# Designing a helical minibinder for an FHA domain

The target is an FHA domain-containing protein from Actinomycetes, and the starting design is a 77-residue helical minibinder. All structures here are computed, and every gain or loss in binding is a model's rating of a predicted interface, not a measurement.

Target sequence: MTLTPVEGNEAPEDEISIALDELPEGVGLLVVKRGPNAGSKYTLDHPVTTAGRHPESDIFLDDITVSRRHAEFRRERTGYTVADVGSLNGTYLNRARIDDAPLANGDEVQVGKFRLVFVTGTAPGH

Starting design: QNARLKRAFLREMRAAFADLRERFERIPALGEQLRRFLVASEKMLRRVENAPRLSEEDVRRFEDFYEDAEDMIAAYQ

Predicted starting complex, target first:
Amino acid sequence: MTLTPVEGNEAPEDEISIALDELPEGVGLLVVKRGPNAGSKYTLDHPVTTAGRHPESDIFLDDITVSRRHAEFRRERTGYTVADVGSLNGTYLNRARIDDAPLANGDEVQVGKFRLVFVTGTAPGH
Amino acid sequence: QNARLKRAFLREMRAAFADLRERFERIPALGEQLRRFLVASEKMLRRVENAPRLSEEDVRRFEDFYEDAEDMIAAYQ
């Protein structure tokens, strides 16, 4: 079986740009780049967005490598942070294990098998 | 009285983690997972020890963590 490009496919960057254009300024987006839900997007428009295997998680990641209560994405006045909230396997930011850390545009967060990319449409300075 | 509950809960956590450690050790394929479990469980114990009070959230976090570890063990048996 061979993989053939489908005519009309959008590049990942185009898809992300379109999604960001639809968001309020300063609101972040998480895009699943690797894992079972690749391509899924999650808007970070609440003070806390939970990620985990628990069915009540805001970002539900159904894989045994993900703890029920794995990580939280927190919206603060100065930007976003990611925090590990007691995971078995740990939470990684750009391949480094973290307890909590600030998020910058383009950062990759690993939660179990899932690799999530944080993007924001924050306008450049005036 | 919360201090008494917290001490009892910490004893329960330590006993549960010791049991889980032993169960991980019996499954050679889980060597890396054992290492991660030891780091994570110690971190959870310290968080509860350092908290001024035992909360319902602490209990729920422990229960979910215990089940996460059991799920991992069951997947390799």

The binder lays helices 2 and 3 against a surface made mostly of loops. On helix 3, binder D68 and D71 form salt bridges with target R53 and R68, binder E67 pairs with target R68, and binder D64 with target R69. Binder F37, A40, F65 and M72 gather around target L88. On helix 2, binder R36 rests against target N89, and binder K43 pairs with target D84 and D99.

Changes always refer to the binder. Each round modifies the current lead, initially the starting design, and is compared with it.

## Round 1: E12→L

E12→L leaves predicted binding essentially unchanged. Neither glutamate nor leucine at this helix 1 position makes a lasting contact with the target, and the change is not kept.

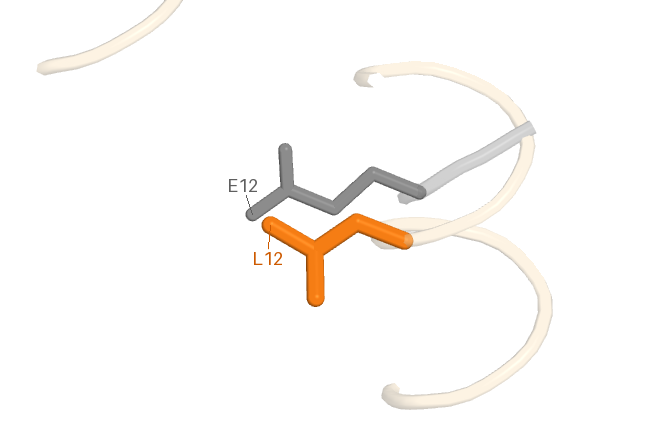
E12→L, with the old side chain gray and the new one orange; target residues are blue in close-ups, but none is near enough to appear here. Throughout, dashed lines are the polar contacts of just the one model drawn; the text goes by what most predictions agree on, which may be fewer bonds.

## Round 2: R60→K/D68→M

R60→K/D68→M is predicted to destabilize the complex severely, and the variant cannot be placed reliably. Lysine preserves the positive charge near target R69. Methionine, however, removes a carboxylate that bridges target R53 and R68 and hydrogen-bonds to target S67 and the R68 backbone. That loss is the likelier cause, though the pair is tested together.

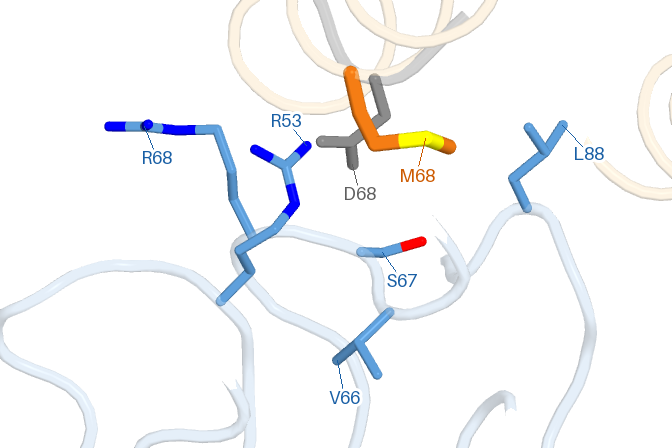
D68→M beside target R53, S67, R68 and L88.

## Round 3: R47→K/E67→S

The predicted effect of R47→K/E67→S is neutral, so the current lead stands. Binder position 47 has no persistent target contact either way. Serine gives up the salt bridge to target R68 and only grazes it, suggesting that this bridge is dispensable.

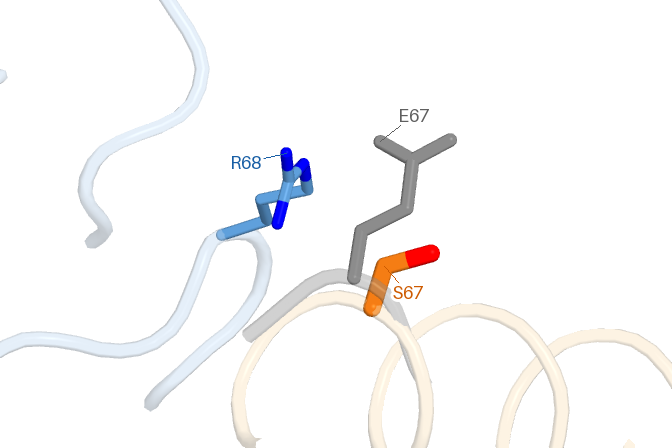
E67→S beside target R68.

## Round 4: R4→V

R4→V is about level by the score and is set aside. This helix 1 position engages the target with neither side chain.

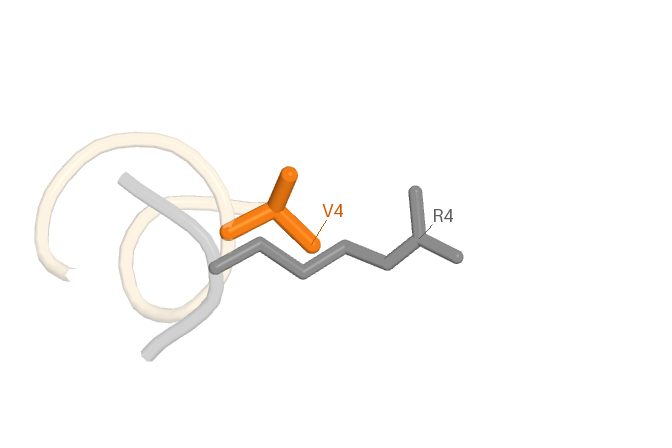
R4→V, with no target residue close enough to draw.

## Round 5: E67→Q/D68→T

E67→Q/D68→T is predicted to diminish binding sharply. Glutamine still touches target R68, and threonine retains the hydrogen bond to its backbone, but both positions lose their salt bridges. Since round 3 tolerates an uncharged binder residue 67, the loss of D68 probably matters more.

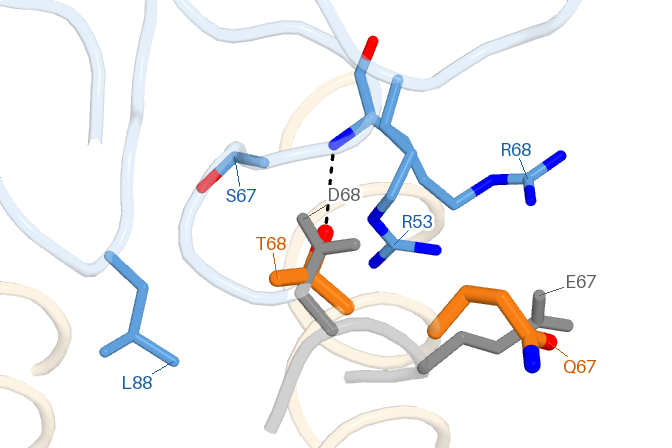
D68→T/E67→Q beside target R53, S67, R68 and L88.

## Round 6: R47→K/A69→M

R47→K/A69→M is far inferior by the score, with no dependable binding arrangement. R47→K was tolerated in round 3, so suspicion falls on methionine. Binder A69 just brushes target L88, and a longer side chain may not fit there.

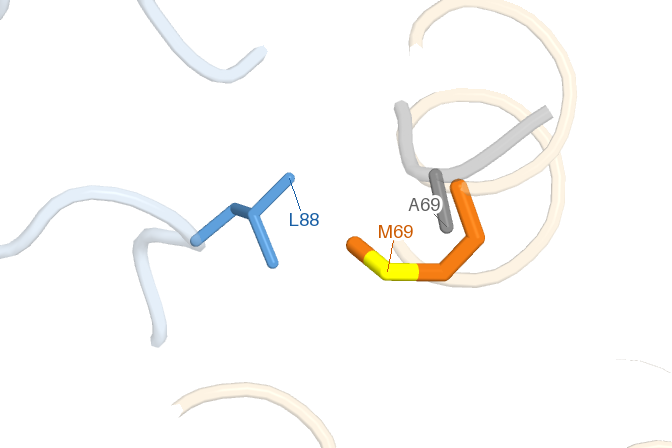
A69→M beside target L88.

## Round 7: D68→Y

For D68→Y, the predicted effect is strongly negative, and the model cannot settle on a placement. This single change isolates binder position 68. A bulky, neutral ring cannot reproduce aspartate's salt bridges to target R53 and R68, and may also crowd the site.

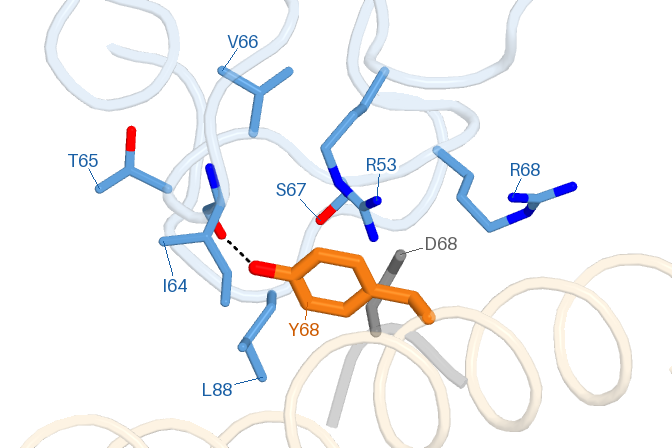
D68→Y among target R53, I64, S67, R68 and L88.

## Round 8: D64→S/D68→N

D64→S/D68→N is predicted to destabilize the complex greatly. Serine hydrogen-bonds to target R69, and asparagine to the backbone of target R68, R69 and G86, but the salt bridges of both aspartates disappear. The binder shifts, forming new salt bridges elsewhere while binder E67 loses target R68. The new polar contacts apparently cannot replace the original charge pairing.

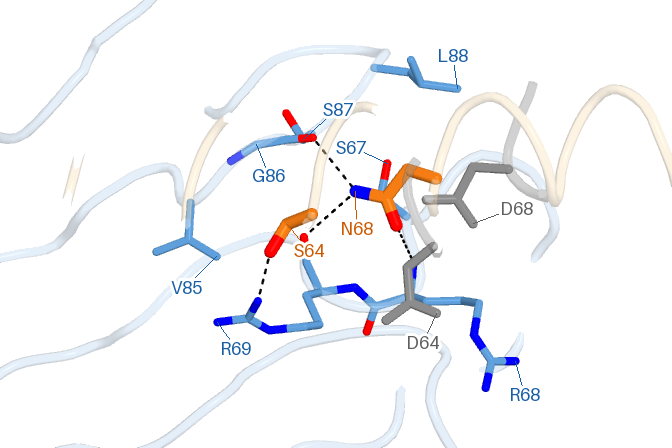
D68→N/D64→S beside target S67, R68, R69 and G86.

## Round 9: R36→P

R36→P is predicted to boost binding, and the variant becomes the current lead. Proline keeps the contact with target N89, while binder V39 now meets target R97 and binder A69 settles against target L88. Removing a long, positive side chain near target R97 plausibly lets helix 2 sit closer.

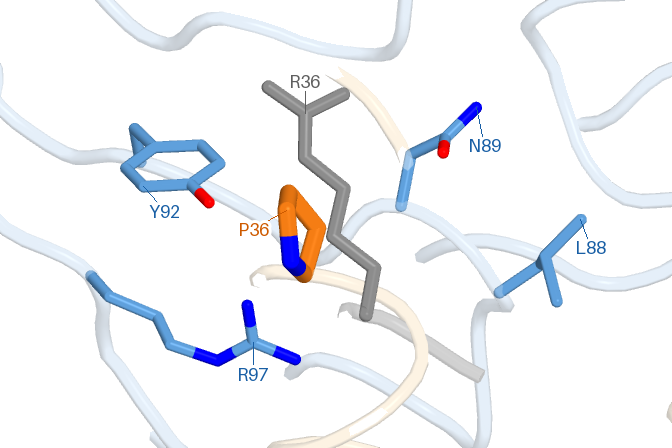
R36→P near target L88, N89, Y92 and R97.

## Round 10: D64→W/D68→Q

The predicted effect of D64→W/D68→Q is heavily negative, and the binder's position becomes uncertain. The aspartates paired with target R69, R53 and R68. Both replacements are larger and neutral, so lost charge and crowding could each contribute.

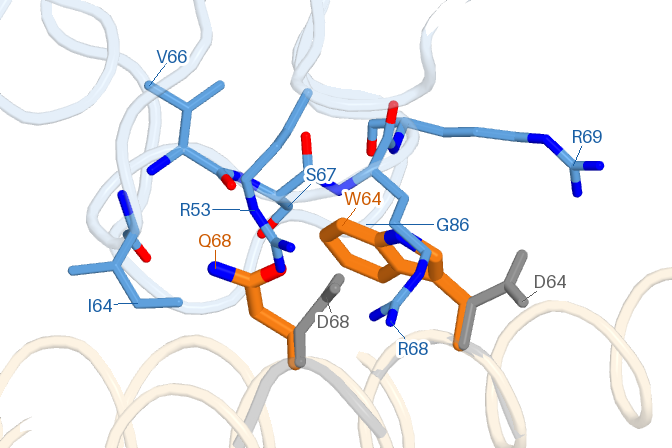
D68→Q/D64→W, laid onto the earlier design's pose, near target R53, R68 and R69.

## Round 11: D64→Q/D68→A

D64→Q/D68→A also ends far inferior by the score, without a trustworthy placement. The same salt bridges are forfeited. Alanine is too small to crowd the site, which points toward missing polar interactions rather than bulk alone.

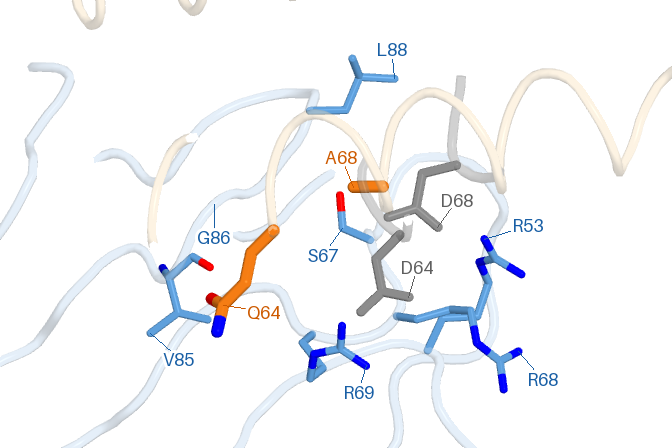
D68→A/D64→Q near target R53, S67, R68 and R69.

## Round 12: D68→N/Y76→N

D68→N/Y76→N is predicted to diminish binding greatly. At binder position 68, asparagine hydrogen-bonds to target R53, S67 and the R68 backbone, yet cannot form salt bridges. Position 76 loses only a faint contact with target I64 and T65. The likely lesson is that aspartate's shape is insufficient without its charge.

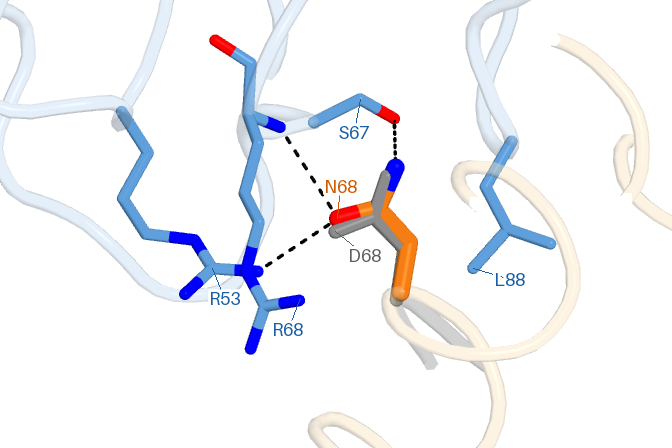
D68→N beside target R53, S67, R68 and L88.

## Round 13: R60→K/F65→Y

R60→K/F65→Y is inferior by the score. Lysine only skims target R69, and tyrosine lies against target S87 and L88 as phenylalanine did, while binder A69 loses its contact with L88. The added hydroxyl may disturb the fit, but the contacts do not establish which change is responsible.

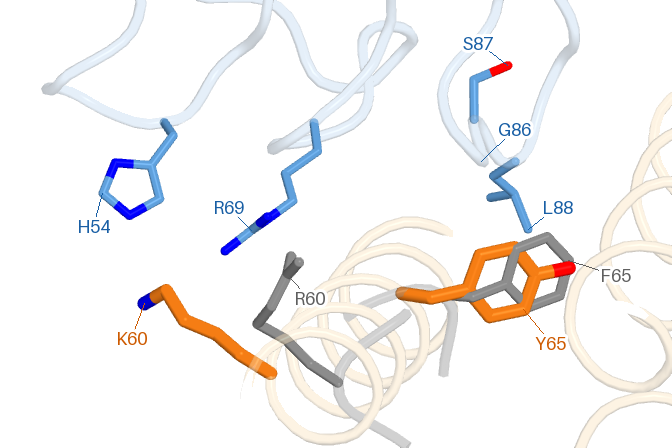
F65→Y/R60→K near target R69, S87 and L88.

## Round 14: V39→I/A40→S

V39→I/A40→S is predicted to stabilize the complex, and both changes pass into the current lead. Isoleucine maintains the contact with target R97. Where alanine made only glancing contacts, serine hydrogen-bonds to target R97 and the backbone of target S87 and L88. The backbone of binder P36 also gains a hydrogen bond to target R97. A small hydroxyl seems well suited to this loop, although isoleucine may share the credit.

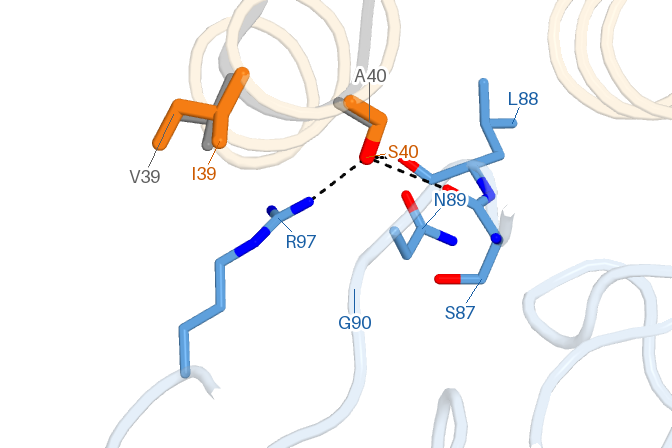
A40→S/V39→I beside target S87, L88, N89 and R97.

## Round 15: Y66→H

Y66→H makes no appreciable difference to predicted binding and is not adopted. Although it sits on helix 3, neither ring holds a contact with the target.

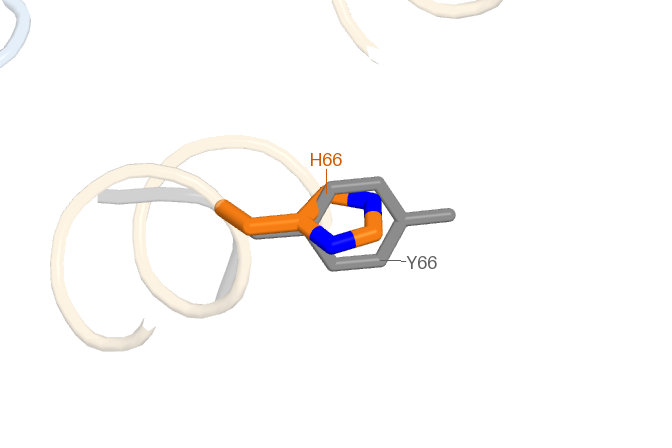
Y66→H, with no target residue near enough to show.

## Round 16: F24→Y/Q33→Y

The predicted effect of F24→Y/Q33→Y is positive, making this the current lead. Binder position 24, on helix 1, remains at the fringe of target L88. On helix 2, Y33 trades glutamine's marginal contact with target N89 for a firmer one with target T65, and binder R60 now touches target R69. The ring at 33 plausibly extends the interface, but neither tyrosine is tested alone.

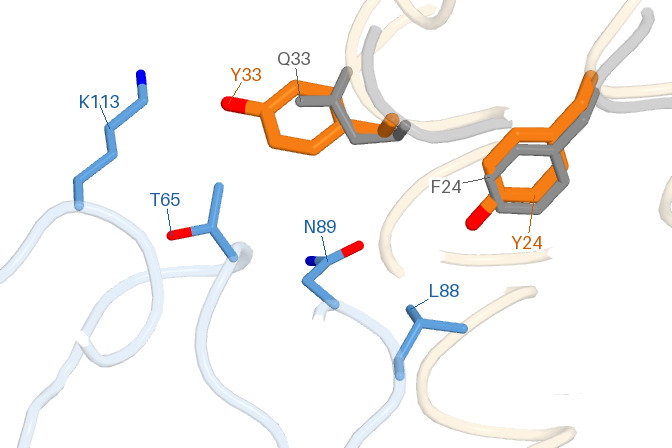
Q33→Y/F24→Y near target T65, L88, N89 and K113.

## Round 17: P36→I

P36→I ties with the current lead by the score, so proline stays. Isoleucine still contacts target N89, though this position's backbone hydrogen bond to target R97 disappears, as does the bond from binder S40 to the target S87 backbone. The gain in round 9 may therefore reflect replacing arginine more than anything unique to proline.

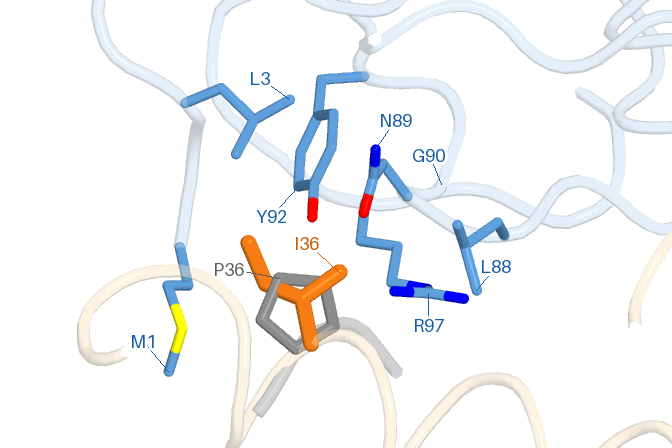
P36→I near target L88, N89, Y92 and R97.

## Round 18: E67→D/M72→L

E67→D/M72→L has a negligible predicted effect and is not retained. The shorter aspartate loses the salt bridge to target R68, echoing round 3. Leucine loses contact with target T65 but still covers target I64 and L88, which seems sufficient.

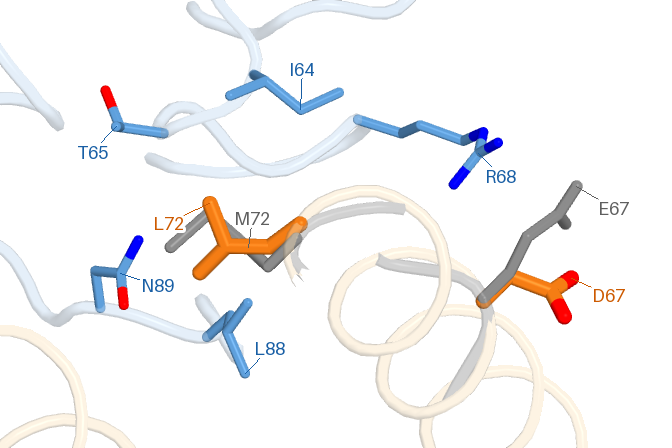
M72→L/E67→D near target I64, T65, R68 and L88.

## What this target wants from a binder

The best design comes from round 16 and carries F24→Y/Q33→Y/R36→P/V39→I/A40→S. It is far superior to the start by the score, and its interface is predicted with confidence.

Final design: QNARLKRAFLREMRAAFADLRERYERIPALGEYLRPFLISSEKMLRRVENAPRLSEEDVRRFEDFYEDAEDMIAAYQ

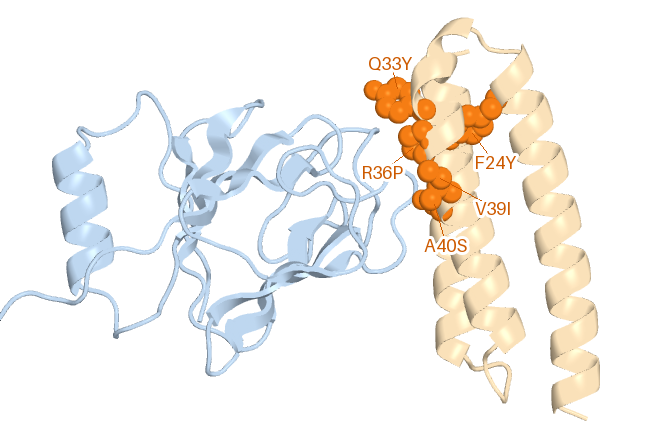
The final complex, with the target pale blue, the binder pale orange and side chains that differ from the start as orange spheres.

Above all, the predictions favor aspartate at binder position 68, facing target R53, S67 and R68. Every variant replacing it fares far worse, although only tyrosine is tested alone. Binder D64 and D71 complete the acidic patch, but their individual contributions are not isolated. The salt bridge from binder E67 appears optional.

Around target L88, the predictions favor a close nonpolar fit, with phenylalanine at binder position 65, a small alanine at 69, and methionine or leucine at 72. On helix 2, they favor proline or isoleucine at 36, isoleucine at 39 paired with a hydrogen-bonding serine at 40, and tyrosine at 33 against target T65, introduced together with Y24.

The predictions argue against neutralizing binder D68 or keeping arginine at 36 and, less conclusively, against enlarging A69 or combining K60 with Y65. The changes tried away from the interface, at binder positions 4, 12 and 66, bring no predicted benefit.